User: I want to understand what makes a nanobody good against one bacterial protein, an NYN domain-containing protein. Here are the two chains, each numbered straight along its sequence.
Target: MRSSTGGAGVARLPLAHELKIRQERVAVLVDLSNLLSMANEKMKFLSVVGLVNMLVAQGGNARQRVAGLVADGVSPYDRKRELLFESIRRNGLDVVIRPGKIRDGRADCNADLLLAMEAWKIADNILPDTVIIVSGDKDLEPTVKMLQARGIRVEVASSRSFLSRKLAESADVVHILDGYIEQRPLNRRFLGEAWACHPGHHPASSPSRGNS
Starting nanobody: QVQLQESGGGTVQPGGSLKLSCSAAPELSSRLRTYGWFRQAPGQEREFVAGIRLKDGTTYYADSVKGRFTISRDNAMNAVYLQMNSVKAEDTAVYYCAAVSFNLPNFLPEYFDYWGQGTQVTVSS

The predicted pose of the binder on its target:
Amino acid sequence: MRSSTGGAGVARLPLAHELKIRQERVAVLVDLSNLLSMANEKMKFLSVVGLVNMLVAQGGNARQRVAGLVADGVSPYDRKRELLFESIRRNGLDVVIRPGKIRDGRADCNADLLLAMEAWKIADNILPDTVIIVSGDKDLEPTVKMLQARGIRVEVASSRSFLSRKLAESADVVHILDGYIEQRPLNRRFLGEAWACHPGHHPASSPSRGNS
Amino acid sequence: QVQLQESGGGTVQPGGSLKLSCSAAPELSSRLRTYGWFRQAPGQEREFVAGIRLKDGTTYYADSVKGRFTISRDNAMNAVYLQMNSVKAEDTAVYYCAAVSFNLPNFLPEYFDYWGQGTQVTVSS
Repeated sequence: MRSSTGGAGVARLPLAHELKIRQERVAVLVDLSNLLSMANEKMKFLSVVGLVNMLVAQGGNARQRVAGLVADGVSPYDRKRELLFESIRRNGLDVVIRPGKIRDGRADCNADLLLAMEAWKIADNILPDTVIIVSGDKDLEPTVKMLQARGIRVEVASSRSFLSRKLAESADVVHILDGYIEQRPLNRRFLGEAWACHPGHHPASSPSRGNS
Repeated sequence: QVQLQESGGGTVQPGGSLKLSCSAAPELSSRLRTYGWFRQAPGQEREFVAGIRLKDGTTYYADSVKGRFTISRDNAMNAVYLQMNSVKAEDTAVYYCAAVSFNLPNFLPEYFDYWGQGTQVTVSS
């Protein structure tokens, strides 16, 4: 019965409580096409905002999302993608897009460059305690290192099959999304053409973790 | 696919103590970031027992072993231990060491790439 109040009555009560409850400031950066490919591989519907909220809530410590950004390098936008962007923005996440240059399907329009640029801006302007990168792409390993060199803790979130070993080994924490995705509703839109057909991103490029 | 080596298993009386250890070859151990102990009794699913993130030393325990078991590491030997105190009959199981080359926030068996062959712990009078 005497759990919480014993120390607070007389001495130093405001300082002790304030020091205990400082929230970790978290920014979340989402590689949209990479994330959607993870969901498409399992034929699941995935709320991007729902995933972001789940990741911020994990870890047992109080966390405050101080920035949320979704990057996509899509050549050219179709109506479904535009509606997705609108939904993401209505729920308080920024959407940053740079349509891909249409060339051999190998355009440098992939989200890795966008995420690197936005990570620099967040590090300079917001300086969060933690950045969560939602992607498995090995090309984000330098971005992880840049953030860490600035004293920012970096977490990476990906399904196992999309997670490159190089990216995983660089991160301070890795969130494996397979269980979360498996609990999502079936996406009945996967009767053929899938959202996974995104230039520059391919599910089969995740090498080592496919053993499970 | 045995790339970790457990030791220290055996028979122990209820209320007794036992210490398990887990090691990897030096070239592998330099890349490992997270270790976990799992156990499996006959007819049961493999269950999480304890885990440790090597970077910051954060430890995790299943509710069934909190206060009785302690996971720790030896900085010099790159070894991970499970100290089992106040053991109960229900602790009887094969204990497996598992590890992976990245830091994890939770401990499901499918997250781990490297496994030992297991060591039997039997609690009996």
How does the starting design sit?

Advisor: Mostly through its third loop, CDR3, laid against target strand residues Val173 to Ile176 and the neighbouring helices. Binder Phe102 packs on target Ala168, Val174 and Ile176, while Pro105 packs on Val173 and His175. Asn103 hydrogen-bonds through its side chain to the backbone of Asp172, and through its own backbone to that of Val174. Ser101 hydrogen-bonds to Glu169. Tyr111 packs on Ile176, and its backbone hydrogen-bonds to Arg160. Three salt bridges surround this: binder Arg31 to Glu169, Lys55 to Asp172 and Asp113 to Arg160. Structures and binding verdicts alike are computed, the verdicts coming from interface scores on predicted structures; nothing here is measured.

User: The first candidate makes two swaps, Phe102Gln and Tyr111Glu. Phe102 covers Ala168, Val174 and Ile176; Tyr111 covers Ile176 and reaches Arg160. Does the binder then hold the target more or less avidly?

Advisor: Far less avidly, by prediction, so the parent stays. The model no longer finds a dependable placement for either new residue. Both swaps put polar or charged groups where the target is largely greasy, a likely reason, though the pair can't say which hurts more.

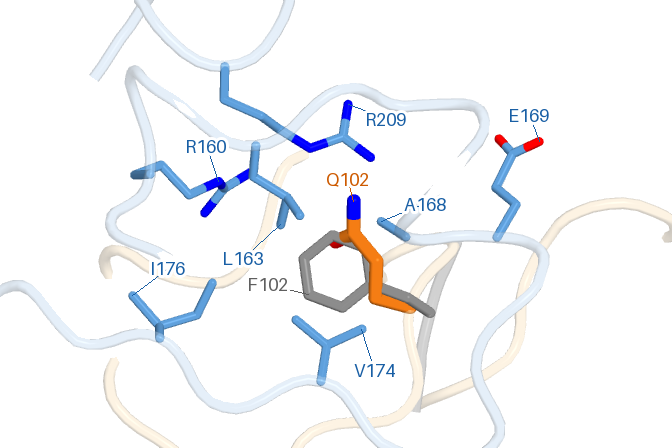
Phe102Gln laid onto the parent's pose, old side chain gray, new one orange, and target residues, including Ala168, Val174 and Ile176, blue. Each close-up shows one of several predicted models, with close polar atoms joined by dashes; the text counts only contacts that most of the models share.

User: Next, Leu104Phe. Leu104 only grazes target Val174 and Ile176. Summarise the predicted consequence for binding.

Advisor: Greatly reduced binding; the parent is kept. Phe104 has no reliable docked position. It is as greasy as leucine but bulkier, so space may be short here.

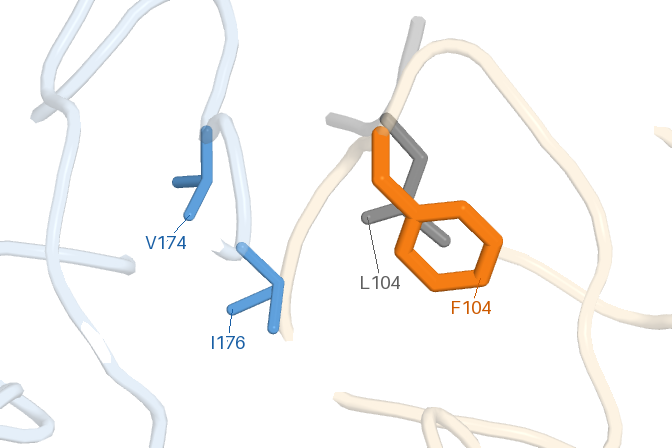
Leu104Phe beside target Val174 and Ile176.

User: And Leu104Tyr, at that same light contact with Val174 and Ile176? Would you be able to tell me whether it damages the interface?

Advisor: Yes, binding is predicted to suffer badly, and the parent remains. Again the modelled complex loses its dependable arrangement. Tyrosine is also larger than leucine, which fits the idea of limited room.

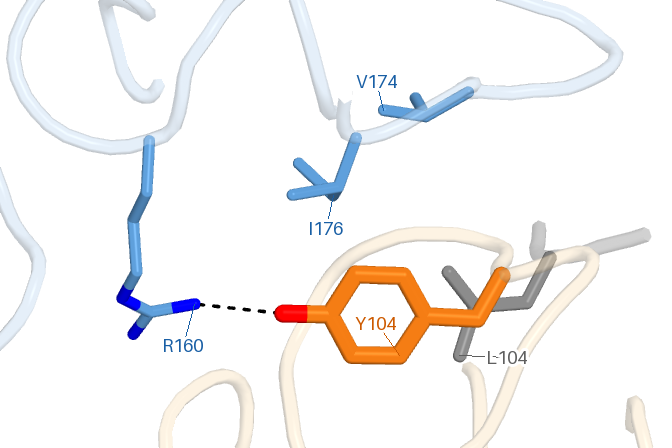
Leu104Tyr, with target Arg160, Val174 and Ile176.

User: Take Phe102Lys alone, then, replacing the ring that packs on Ala168, Val174 and Ile176. Does it favour binding or disfavour it?

Advisor: It strongly disfavours it, according to the model, and the parent is unchanged. No trustworthy contacts remain for Lys102. A positive charge probably suits this greasy patch poorly.

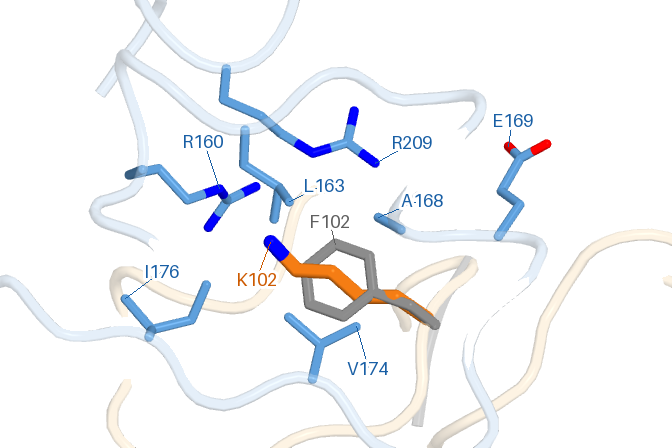
Phe102Lys laid onto the parent's pose, near target Ala168, Val174 and Ile176.

User: Now Tyr111Arg, where the tyrosine packs on Ile176 and its backbone bonds to Arg160. More avid, or less?

Advisor: Much less avid, it is predicted; the parent carries on. The pose becomes too uncertain to read contacts for Arg111. One likely reason is that it brings a positive charge close to the target's own Arg160.

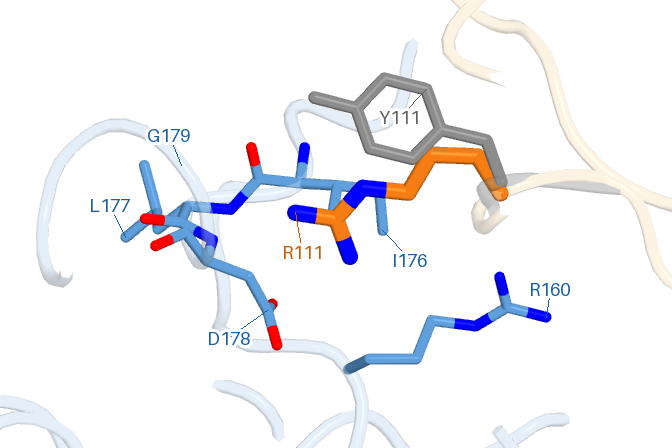
Tyr111Arg laid onto the parent's pose, with target Arg160, Ile176 and Gly179 among the residues drawn.

User: Moving to CDR2, the swap is Arg53Trp. Arg53 makes only glancing contact with target Val173. What is the predicted binding consequence?

Advisor: Enhanced binding, by a plain margin, so this candidate becomes the parent. Trp53 now packs properly on Val173. A broad aromatic side chain likely covers a greasy valine better than a charged arginine does.

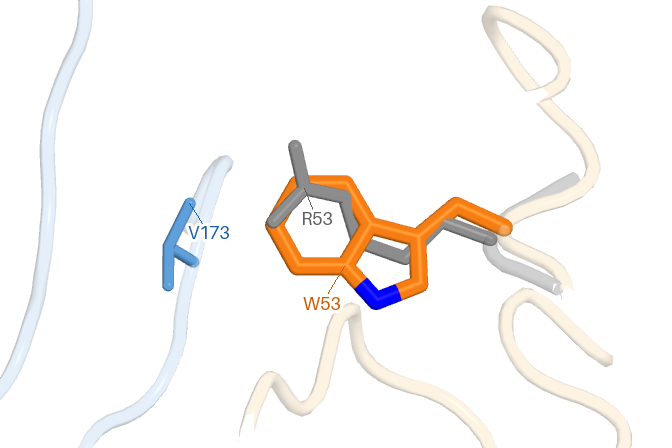
Arg53Trp against target Val173.

User: On that new parent, try Leu108Gly. Leu108 has no lasting contact with the target. Does the swap damage the interface?

Advisor: Yes, binding is expected to weaken plainly, and the Trp53 parent stays. Gly108 doesn't touch the target steadily either, so the contacts leave this result unexplained.

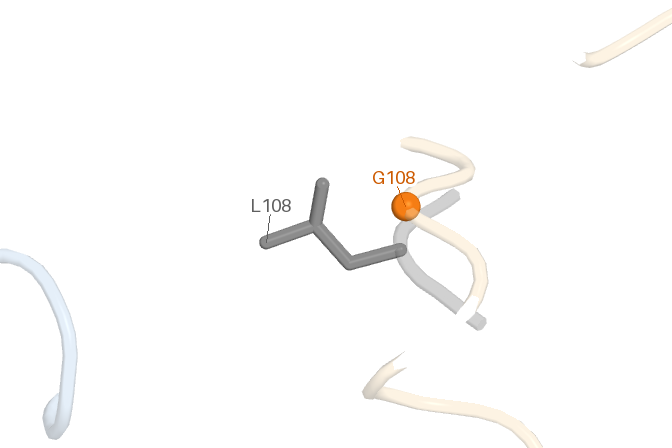
Leu108Gly, with no target residue close enough to be drawn.

User: Back to position 102 with Phe102Asp. In this parent the phenylalanine packs on Ala168 and Val174. Is binding favoured or disfavoured?

Advisor: Strongly disfavoured in the prediction; the parent holds its place. Asp102 can't be placed with any confidence. Small and negatively charged, it offers little to the greasy surface that phenylalanine covers.

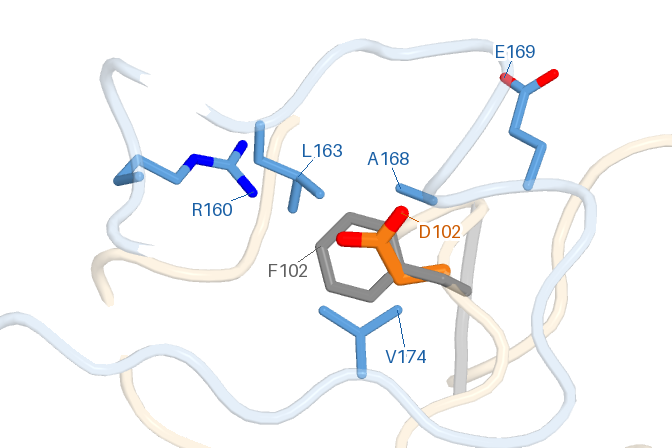
Phe102Asp laid onto the parent's pose, near target Ala168 and Val174.

User: What about Asp113Tyr? Asp113 forms a salt bridge with target Arg160. Does the binder grip more or less avidly afterwards?

Advisor: Less avidly, it is predicted, though this is no collapse. The parent stays. Tyr113 still packs on Arg160, but it has no negative charge to pair with the arginine, which probably accounts for the loss.

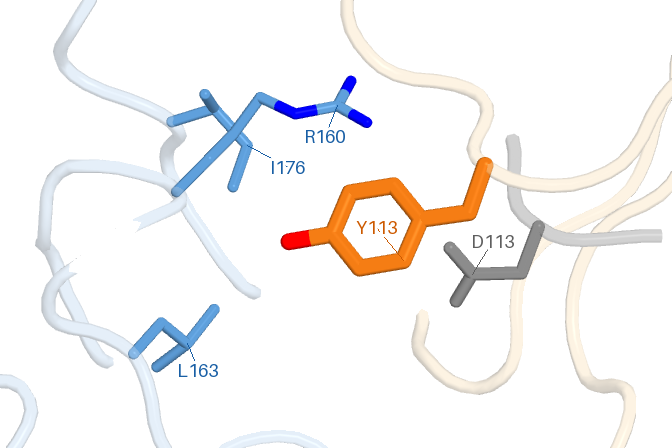
Asp113Tyr, with target Arg160, Leu163 and Ile176.

User: Then Tyr111Lys, replacing the ring that packs on Ile176. Summarise the effect.

Advisor: Severely reduced binding, as modelled, with no change of parent. Lys111 ends up without a believable docked position. As with arginine, a positive charge near Arg160 is a plausible culprit.

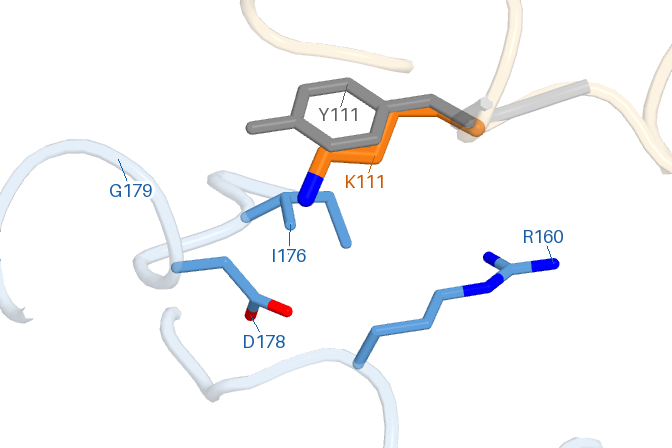
Tyr111Lys laid onto the parent's pose, near target Arg160 and Ile176.

User: A double candidate: Arg31Lys with Tyr111Phe. Arg31 has a salt bridge to Glu169 but also sits near the like-charged Arg165; Tyr111 packs on Ile176. Is the interface damaged?

Advisor: Yes, binding is predicted to drop plainly, and the parent is retained. Phe111 keeps its packing on Ile176, whereas Lys31 has no steady contact. The lost salt bridge may contribute, but so may the missing tyrosine hydroxyl, and the pair doesn't separate them.

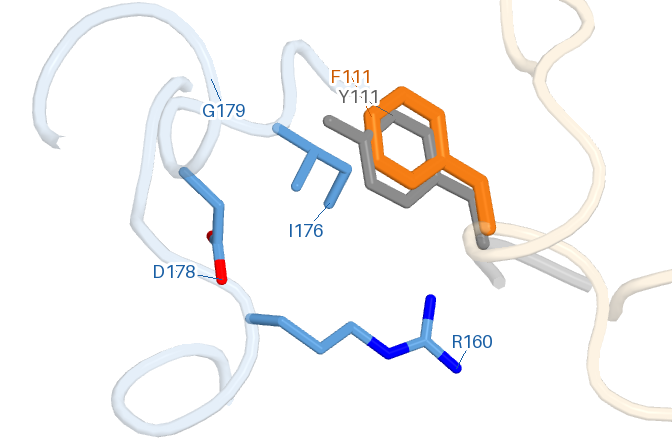
Tyr111Phe, with target Arg160, Ile176, Asp178 and Gly179.

User: Leu104Asp now, at the spot that brushes Val174 and Ile176. Does it favour binding?

Advisor: No, it strongly disfavours it in the model, and the parent is untouched. The docked arrangement is lost once more. Here the likely problem is a charge facing two greasy residues.

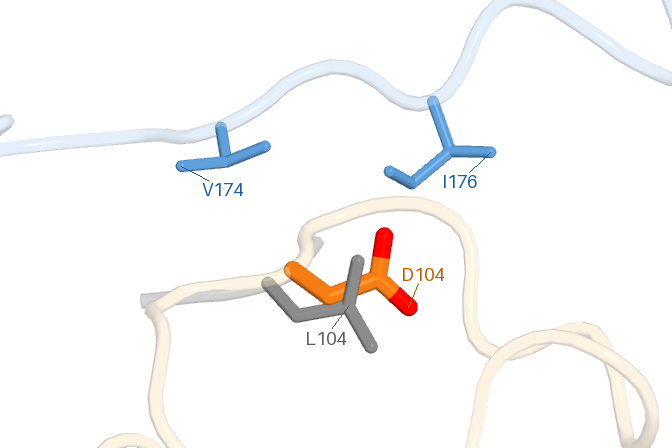
Leu104Asp beside target Val174 and Ile176.

User: Asn103Asp is a small change in size. Asn103 packs on Asp172, hydrogen-bonds to its backbone, and pairs backbone to backbone with Val174. More or less avid?

Advisor: Far less avid, by prediction; the parent survives. None of those contacts can be relied on with Asp103. The swap sets a negative charge beside the target's negative Asp172, and repulsion is a fair inference.

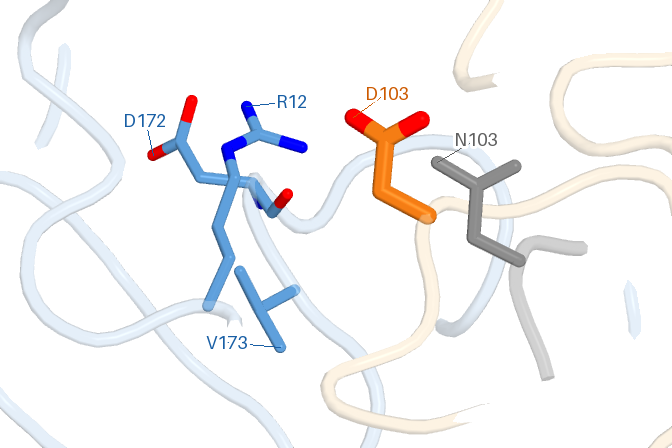
Asn103Asp, with target Arg12, Asp172 and Val173.

User: The next candidate pairs Pro105Gly with Glu110Ser. Pro105 packs on Val173, and Glu110 has no steady target contact. What is the consequence?

Advisor: Greatly enhanced binding, as predicted, and this candidate becomes the parent. Gly105 gives up the proline packing but forms a backbone-to-backbone hydrogen bond with Val174. Ser110 lightly meets Arg160, and the side chain of unchanged Asn106 gains a hydrogen bond to the backbone of Ile176. Glycine's small size and flexibility may help the loop settle, but the two swaps came together, so neither earns the credit alone.

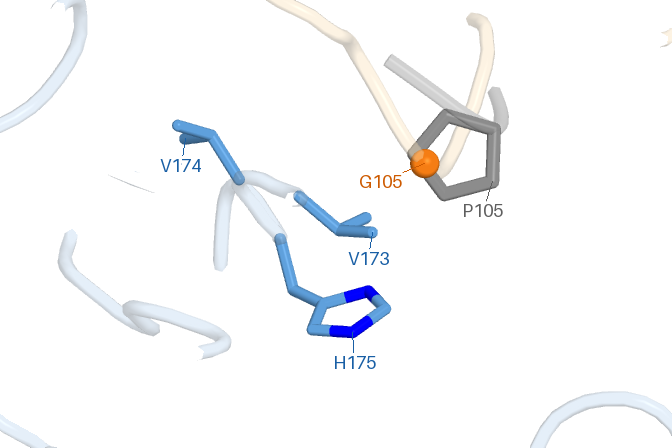
Pro105Gly, with target Val173, Val174 and His175.

User: From there, Trp53Tyr plus Ser101Thr. Trp53 packs on Val173; Ser101 packs on Glu169 and hydrogen-bonds to both Glu169 and Arg165. Does this pair harm the interface?

Advisor: Yes, predicted binding falls plainly, and the parent remains. Tyr53 only skims Val173, while Thr101 keeps the Glu169 hydrogen bond but loses the one to Arg165. Tyrosine's smaller ring may cover less of the valine, though the share due to each swap is unknown.

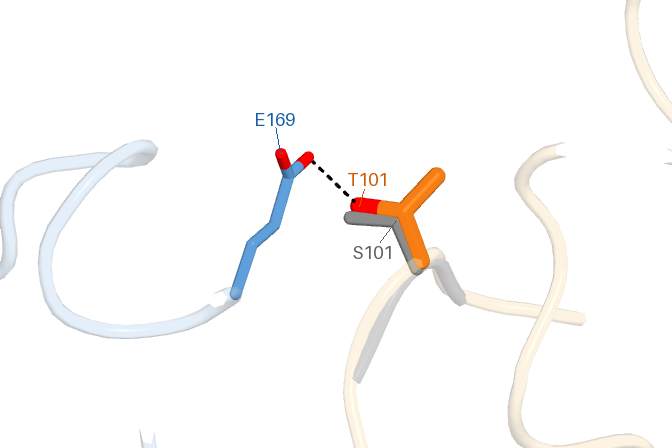
Ser101Thr near target Glu169, with the old binder laid onto the new pose.

User: Last, Leu108Gly again, now on the parent with Gly105 and Ser110, where Leu108 lightly touches target Gly179. Favourable or not?

Advisor: Favourable this time, by a plain margin in the prediction, so it becomes the parent. Gly108 itself has no steady contact. Elsewhere, Phe102 adds packing on Leu163 and the Tyr111 backbone bonds to Arg160, while Lys55 loses its salt bridge with Asp172 and Tyr111 its side-chain hydrogen bond to the backbone of Gly179. The smaller residue may let the loop adjust, but the contacts don't settle why the same swap hurt earlier.

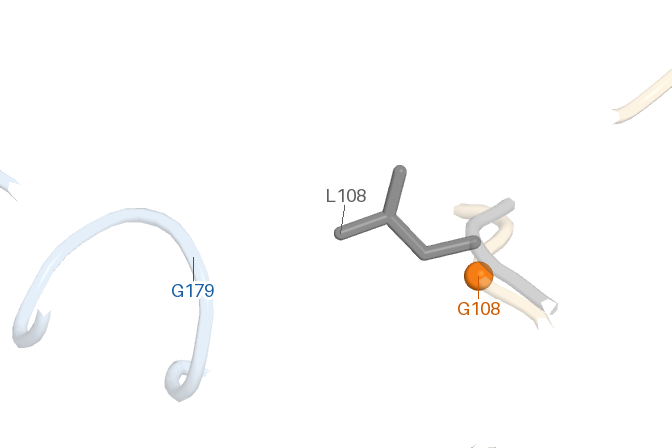
Leu108Gly near target Gly179.

User: So which design finishes best?

Advisor: That last candidate, predicted to bind far better than the start. It carries Arg53Trp, Pro105Gly, Leu108Gly and Glu110Ser.
Final nanobody: QVQLQESGGGTVQPGGSLKLSCSAAPELSSRLRTYGWFRQAPGQEREFVAGIWLKDGTTYYADSVKGRFTISRDNAMNAVYLQMNSVKAEDTAVYYCAAVSFNLGNFGPSYFDYWGQGTQVTVSS

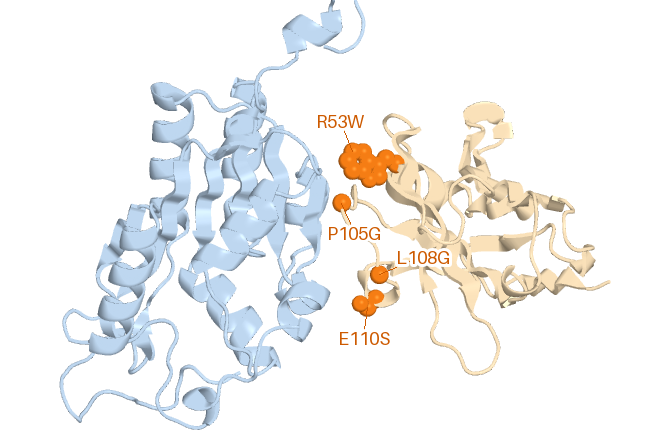
The whole final complex, target pale blue and binder pale orange, with the side chains that differ from the start as orange spheres.

User: What does this target want from a binder, then?

Advisor: The predictions favor a CDR3 that is greasy at its centre and polar at chosen points. Position 102 wants phenylalanine over Ala168, Val174 and Leu163; lysine and aspartate each fail there, and glutamine fails in a pair. Position 104 wants leucine, since larger aromatics and aspartate all fail. Position 103 wants neutral asparagine beside Asp172, not a negative charge.

Tyrosine suits position 111, against Ile176 and near Arg160; avoid lysine and arginine. Phenylalanine there is less certain, having been tried only alongside Arg31Lys. Keep a negative charge at 113 for Arg160. In CDR2, tryptophan at 53 covers Val173 better than arginine, and probably better than tyrosine, though that comparison also involved Ser101Thr.

Glycine at 105 with serine at 110 is favoured as a pair. Glycine at 108 helps only in that later setting, so a swap rejected once can merit another try after its surroundings change.